Reading a nanobody interface, side chain by side chain

Our target is a bacterial protein of the endonuclease/exonuclease/phosphatase family: MQQAIKVLSYNIHKGMNMGNRKWVLDNIRRLIRRAGADVVFLQEVAGDAGRKTDVSQFEYLADSVWQHYAYGKNAVYDAGHHGNAILSKFPFISWCNQDISTNRFEHRGVLHGVIANEANPEQECHLLCVHLNLLEAGRRKQLQRICRYVREQVPEGAGLILAGDMNDWLQNASRLLTGQLGLQEAFKVAKGRYARTFPAILPVLPLDRIYFRNCDLLHCERVSLVNEPQLSDHLPLLANFGYQE

Our starting binder is a nanobody of 124 residues: EVQLVESGGGVVQPGGSLRLSCAASGFTFSGPVMYWYRQAAGIERELIASIDRNSITFYVDSVKGRFTISRDNSENTMYLQMNSLRAEDTGLYYCAAWDNGARYKSPPEPYSYWGQGTLVTVSS

Here is the predicted structure of the unmutated complex.
Amino acid sequence: MQQAIKVLSYNIHKGMNMGNRKWVLDNIRRLIRRAGADVVFLQEVAGDAGRKTDVSQFEYLADSVWQHYAYGKNAVYDAGHHGNAILSKFPFISWCNQDISTNRFEHRGVLHGVIANEANPEQECHLLCVHLNLLEAGRRKQLQRICRYVREQVPEGAGLILAGDMNDWLQNASRLLTGQLGLQEAFKVAKGRYARTFPAILPVLPLDRIYFRNCDLLHCERVSLVNEPQLSDHLPLLANFGYQE
Amino acid sequence: EVQLVESGGGVVQPGGSLRLSCAASGFTFSGPVMYWYRQAAGIERELIASIDRNSITFYVDSVKGRFTISRDNSENTMYLQMNSLRAEDTGLYYCAAWDNGARYKSPPEPYSYWGQGTLVTVSS
Repeated sequence: MQQAIKVLSYNIHKGMNMGNRKWVLDNIRRLIRRAGADVVFLQEVAGDAGRKTDVSQFEYLADSVWQHYAYGKNAVYDAGHHGNAILSKFPFISWCNQDISTNRFEHRGVLHGVIANEANPEQECHLLCVHLNLLEAGRRKQLQRICRYVREQVPEGAGLILAGDMNDWLQNASRLLTGQLGLQEAFKVAKGRYARTFPAILPVLPLDRIYFRNCDLLHCERVSLVNEPQLSDHLPLLANFGYQE
Repeated sequence: EVQLVESGGGVVQPGGSLRLSCAASGFTFSGPVMYWYRQAAGIERELIASIDRNSITFYVDSVKGRFTISRDNSENTMYLQMNSLRAEDTGLYYCAAWDNGARYKSPPEPYSYWGQGTLVTVSS
């Protein structure tokens, strides 16, 4: 019956603004719930390594939104770590966090989840959650590694949604992703331009993206936070896709 | 050359119905994603409904339950059945299509094809 998939991409900035961390996480969870997405791609999700913290962010968000989740631990420090998460209404066939680090000091992963295509259970839908470096040289290397990874690990005929914080303020990422992988970006396709998502209070930079192939873009929108507390320095993106057979 | 031609617009009373058609030609296959957009005076064109090659649909909240999008792939035609029309539905209705015939080697840009529009006026 599920023949369409609604996705949300959101850099949650470790659940940190100038306010109470628990209050921020509660409001982020409410926003995610209201969006009603089947799959949620999260970047800058903090995880706790010790007993001195109150709440593990991805566990809190997953328990309250969808029961299936994947977490890619990328940056590790004394009291914890952070990385990417995928929350899913659907169970994962598999998931892994693929290393795309460009040197031994910049630890980055592509969080790769696989779910069944509800319209054709013998086919897979591939989900990639990314958070790229701020500097262009590092990002270009990361994009090249992502392209190699996808060519090796994702069947050409499979549906693919790649979403996250590309940090692509120079707007160069699509050339590689389209040219090498055939990916298209949802807002560029539907509206002729990327969604401006950063900073959330006055969006001018199109850092967050939703790329896709082998699925049909039905709609996309940037989530408005005009009547919401300031929760993250990024705005969330939504897209609706039809499955291809 | 891809062409989209809308028809079926007209004047109708509030509460009435209209059926718009969009005839598509020039596609090499029957499967583009097709869209209806609406433009009211002084407002930017807005998406109102879409349908993919498998007849999976999307509607914006303002038309959900009142409008029905459908397609006939054998005739390369898309339809918009508009029921319970309101004054705020007045506007120029465009059909659009996305066709990705060169998906892997095309520049990363939208492939939107647009019709000329058909006017719908809802007035008492």

The site centres on a target strand running from D216 to H219, with nearby loops and a helix carrying V189. At the start, the binder's CDR1 and CDR2 loops meet the strand, and its CDR3 loop lies against the helix. We number each chain sequentially, without an antibody numbering scheme.

Every structure and verdict here comes from computation rather than measurement. Each mutant carries one or more replacements in the binder, and is made from the best design so far and compared with it.

We begin by evaluating S112F, which neither helps nor hurts predicted binding. In CDR3, S112 only grazes V189 on the target helix, whereas phenylalanine rests against it. That added contact brings no clear benefit, so we keep the starting design.

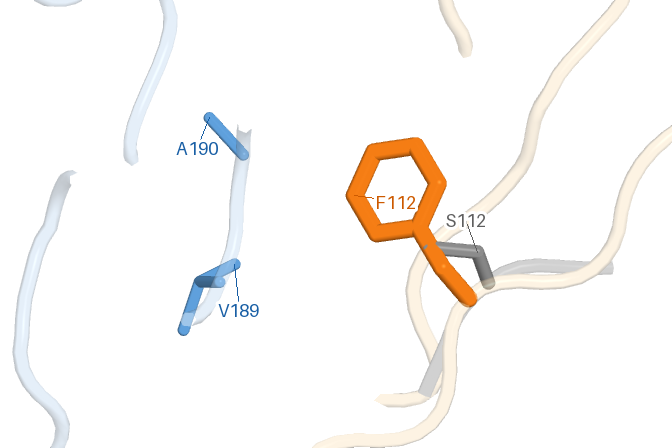
S112F is shown with the old side chain in gray, the new one in orange, and target residues V189 and A190 in blue. Dashes in these pictures mark polar contacts in a single prediction; only those that persist from model to model count as bonds in the text.

N54S is a probable wash in the model. In CDR2, N54 hydrogen-bonds to the backbone of target Y243. Serine instead makes a backbone hydrogen bond to target Q2 and a hydrogen bond to target E245. Meanwhile, binder I56 gains contact with target Q2, and binder R53 loses its salt bridge to target D216. These gains and losses may cancel, and N54 stays.

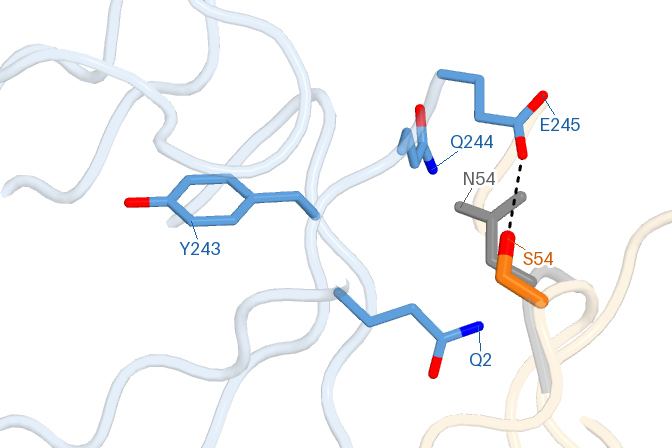
N54S is shown with target residues Q2, Y243, Q244 and E245.

Relative to the best design so far, S112L greatly strengthens the predicted association. Where serine only brushed target V189, leucine settles against target A190, and elsewhere in CDR3, N100 gains a hydrogen bond to target D216. Phenylalanine is hydrophobic too and gave no gain, so shape probably matters: a smaller, branched side chain may seat the loop better against the helix. We carry S112L forward.

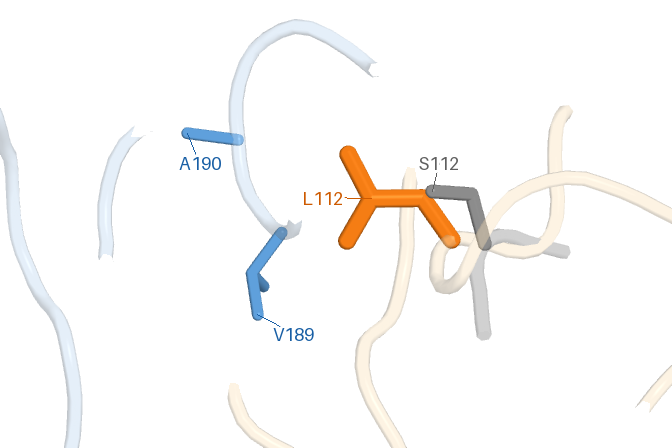
S112L appears beside target residues V189 and A190.

In our computational screen, S50K + L112D is predicted to weaken binding severely. In CDR2, S50 lies against target L218 and hydrogen-bonds to its backbone, while binder L112 meets target A190. The mutant cannot be placed reliably, so its contacts are unknown. Lysine may crowd the strand, and aspartate may be costly to bury against a nonpolar helix surface. Either or both could be responsible, and we keep neither.

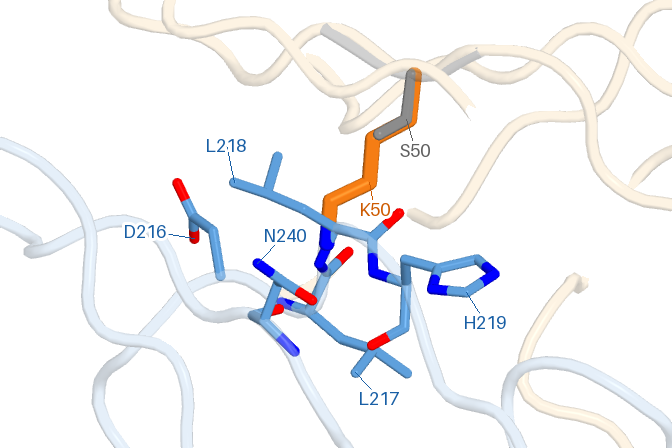
S50K is laid onto the earlier design's pose, with target residues D216 to H219 and N240.

As a variant of the best design so far, F58S is predicted to be a far weaker binder. The F58 ring in CDR2 lies against target H219 and N240, and with serine there, no dependable binding arrangement emerges. A small polar side chain presumably cannot cover the surface that the ring covers. F58 stays.

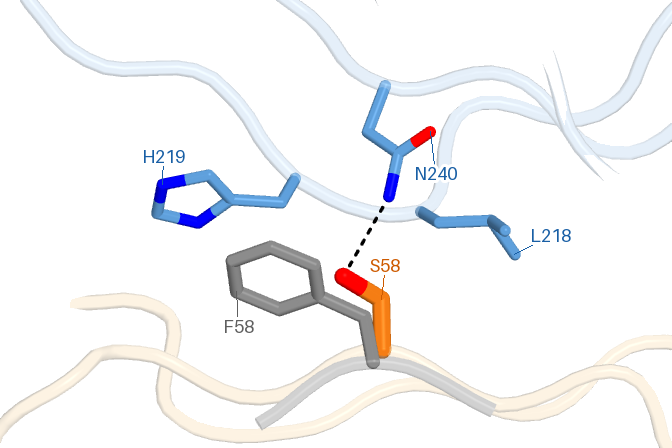
F58S is shown with target residues L218, H219 and N240.

After D52K + Y104F, modelled binding is sharply reduced. D52 in CDR2 touches target D216, placing two negative charges together, while Y104 in CDR3 has no consistent partner in the best design so far. You might expect lysine to pair with the target's aspartate, yet the mutant finds no convincing position on the target. Lysine may be too long for the space, although we cannot separate its effect from that of Y104F. Both are dropped.

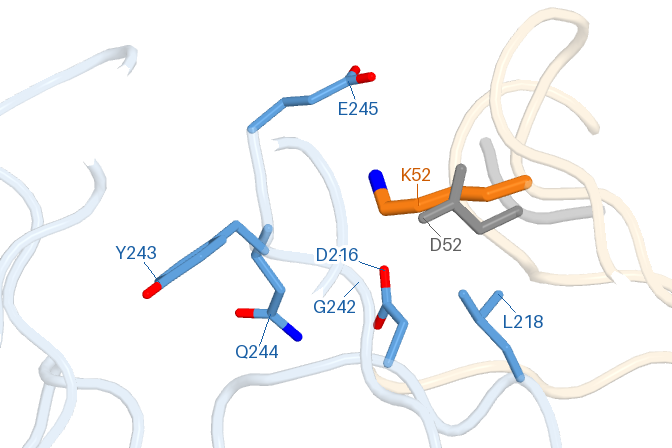
D52K is shown with target residues including D216, L218 and G242.

Next we evaluate N100F + Y111T, which hurts predicted binding. Both positions are in CDR3. N100 hydrogen-bonds to target D216, whereas phenylalanine, whose side chain cannot donate that bond, only skims target D216 and Q244. Binder position 111 has no lasting contact before or after. The lost bond is a plausible cause, but removing the tyrosine could also alter the loop's shape. We retain N100 and Y111.

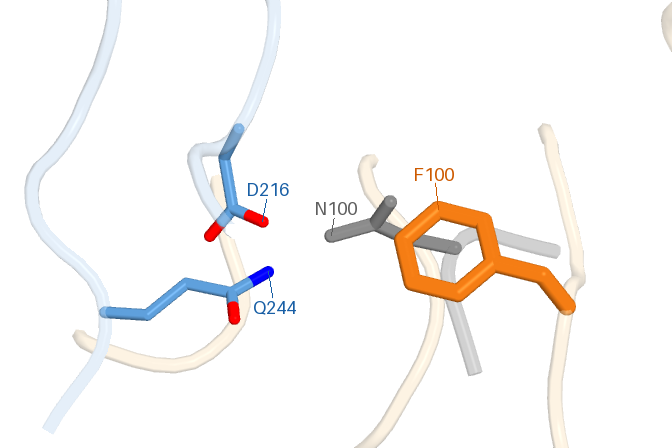
N100F is shown near target D216 and Q244, with the old binder laid onto the new pose.

For I56V, the prediction is a probable tie. In CDR2, I56 makes only glancing contact with target A4 and L218, and the shorter valine leans on target Q3. This looks like an exchange of minor contacts, and the best design so far is unchanged.

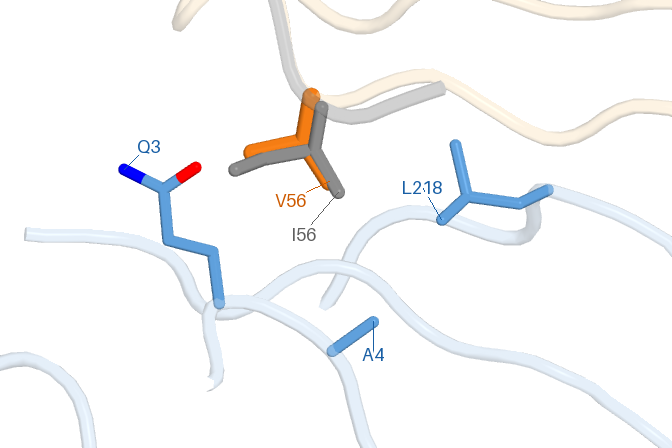
I56V appears with target residues Q3, A4 and L218.

Compared with the best design so far, I56L leaves the computed association about the same. Leucine sits against target A4 and L218, which isoleucine scarcely reaches, but the closer contact earns no clear advantage. This position seems to accept several aliphatic shapes. We do not adopt the leucine.

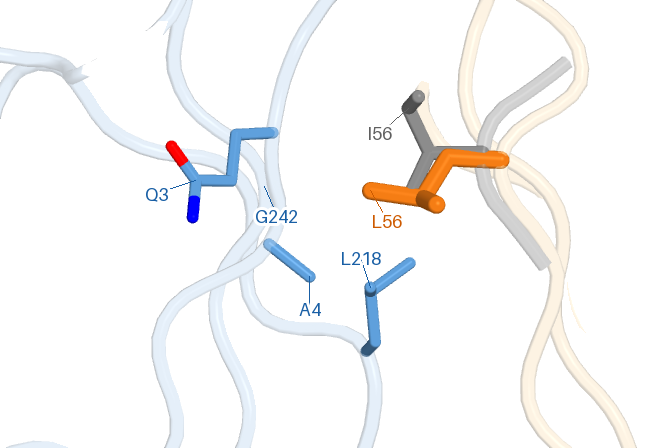
I56L is shown with target residues Q3, A4, L218 and G242.

Our screen predicts that D52S strengthens binding. Binder D52 presses against target D216 despite their like charges. Serine preserves the contact and removes the charge, so relief of repulsion is the likely explanation. It is also small, which may be why it fares differently from the lysine tried in a pair earlier. D52S joins S112L in the best design so far.

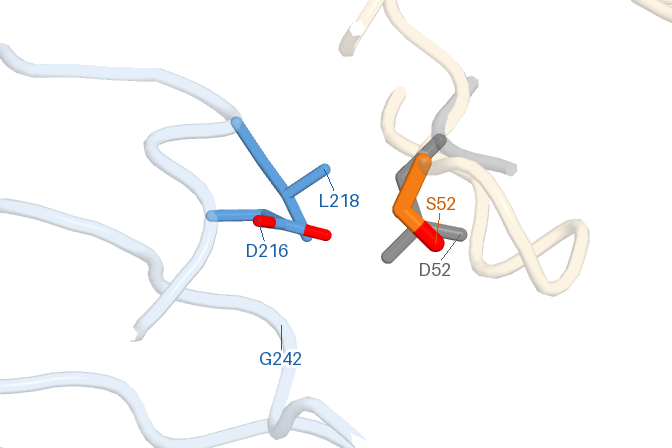
D52S is shown with target residues D216, L218 and G242.

Built on that design, S106R is expected to be about as effective a binder. Neither serine nor arginine at this CDR3 position holds a contact with the target. The new charge apparently has no partner to act on, and S106 stays.

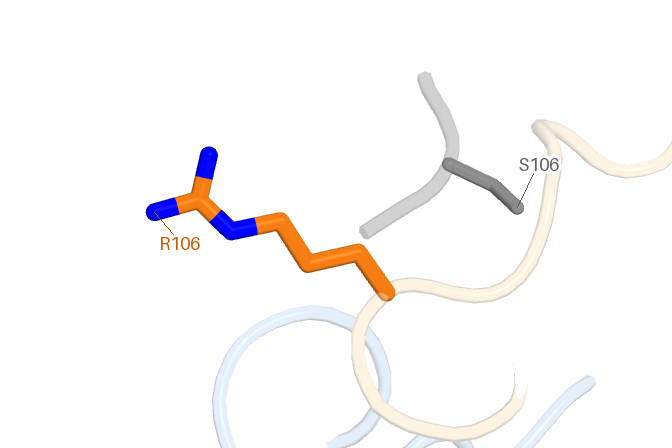
S106R is shown with the old binder laid onto the new pose and no target residue close enough to draw.

Following N54K, predicted binding is essentially unchanged. In the current design, N54 only lightly touches target D216, Y243 and E245. Lysine lies along target Q244 and hydrogen-bonds to the backbone of target E245. The contacts alone do not explain why this brings no gain, though it echoes the result with serine. We keep N54.

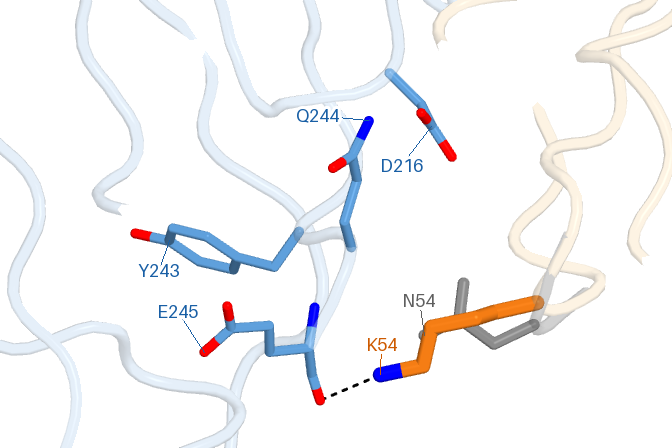
N54K appears with target residues D216, Y243, Q244 and E245.

We then evaluate Y35E, which badly hurts predicted binding. Y35, in CDR1, hydrogen-bonds to the backbone of target L217. The glutamate mutant yields no trustworthy model of the complex. It removes an aromatic ring and puts a negative charge near a strand that already carries target D216, and either change could be harmful. The replacement is discarded.

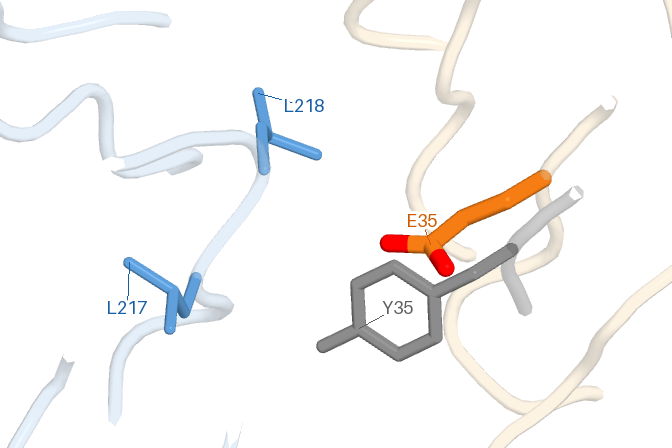
Y35E is shown beside target residues L217 and L218.

A102T comes out of the calculation as a probable wash. In CDR3, A102 grazes target G182, while threonine has no persistent target contact. Binder N100 gains a hydrogen bond to the backbone of target C215, without an evident overall benefit. A102 stays.

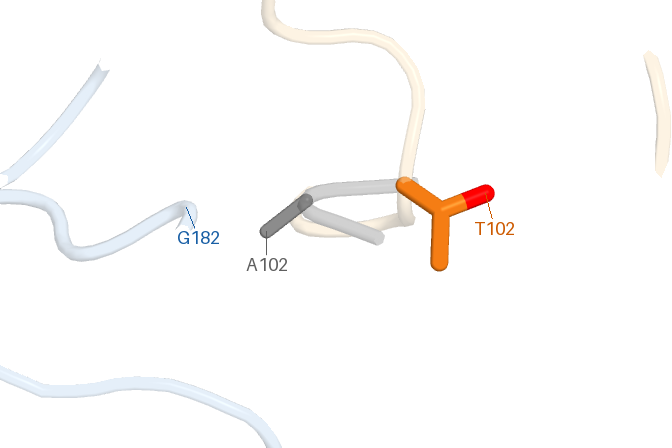
A102T is shown with target residue G182.

Relative to the best design so far, I56V + P108D strengthens the modelled association. By now, binder I56 contacts target Q3 and G242, and valine keeps the contact with Q3. In CDR3, P108 has no stable partner, whereas aspartate forms a salt bridge with R175 on a target helix. Binder P107 also comes to rest on target S174 and R175, and binder Y104 on target Q184. Since I56V alone was neutral, P108D is the likelier source of the gain, although that comparison came before D52S. We carry both replacements forward.

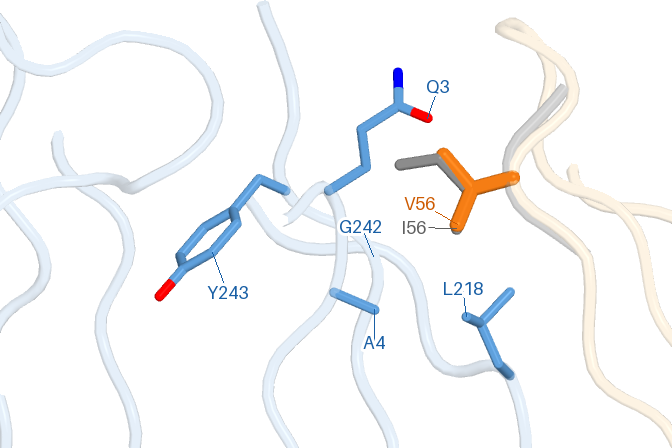
I56V is shown with target residues including Q3, A4 and G242.

In our screen, Y35F is predicted to leave binding about the same. Without the hydroxyl, the hydrogen bond to the backbone of target L217 disappears, and the ring only brushes target L217 and L218. Binder W98 gains contact with target D216 and L217, which may compensate. Taken with Y35E, this suggests that an uncharged aromatic side chain matters more here than the hydrogen bond. We keep Y35.

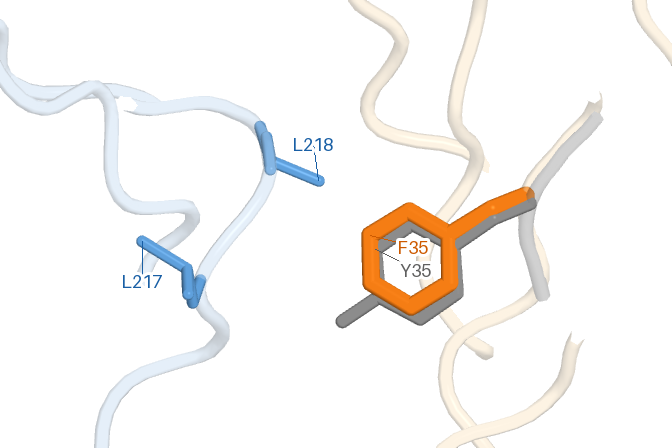
Y35F appears beside target residues L217 and L218.

As a variant of the best design so far, S50M + K105H is a much weaker binder in the prediction. Beforehand, binder S50 sits against target L218 and hydrogen-bonds to its backbone, while K105 in CDR3 hardly reaches target T178 and G179. Afterwards, the binder's placement is too uncertain to assign contacts. Both mutants that lengthen residue 50 fare poorly, which suggests crowding or loss of its hydrogen bond, but each includes a second replacement. We adopt neither S50M nor K105H.

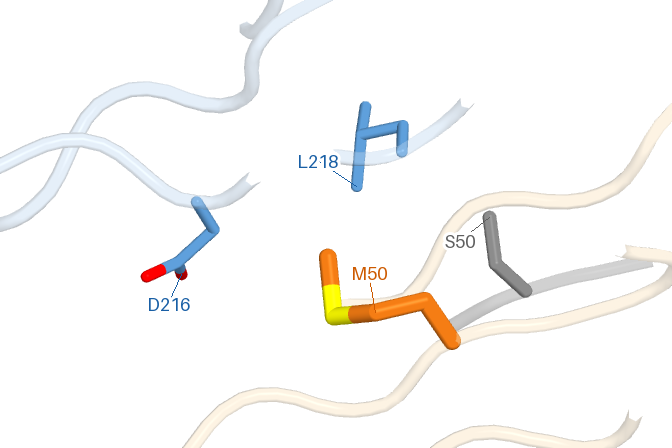
S50M is shown with target residues D216 and L218.

The best design overall carries D52S + I56V + P108D + S112L. Its interface is modelled with confidence, and it is predicted to bind far better than the start.

Here is its sequence: EVQLVESGGGVVQPGGSLRLSCAASGFTFSGPVMYWYRQAAGIERELIASISRNSVTFYVDSVKGRFTISRDNSENTMYLQMNSLRAEDTGLYYCAAWDNGARYKSPDEPYLYWGQGTLVTVSS

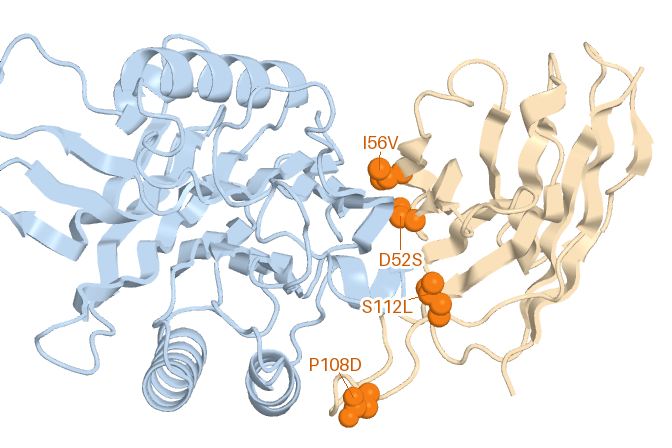
The whole final complex has the target in pale blue, the binder in pale orange, and the side chains that differ from the start as orange spheres.

So what does this target want from a binder? Along the target strand, the predictions favor aromatic side chains at binder positions 35 and 58, with either tyrosine or phenylalanine serving at 35. They favor a small, neutral serine at 52 beside target D216. Less certainly, because the evidence comes from paired replacements, they favor serine at 50 and asparagine at 100, which hydrogen-bond to the target's L218 backbone and D216 respectively.

On the helices, the predictions favor leucine at binder position 112 against target V189 and A190, and probably aspartate at 108 facing target R175. In the final model, binder W98 and Y111 also cover target Q184 and V189, while the binder's framework adds a hydrogen bond from Y37 to the backbone of target A190 and a salt bridge from E44 to target R193. No mutant isolates those contributions. Binder positions 54, 56, 102 and 106 appear tolerant of the replacements tried.

The predictions argue against losing the ring at 58, putting glutamate at 35, or leaving an acid at 52. More tentatively, they also warn against long side chains at 50 and 52 and a negative charge at 112.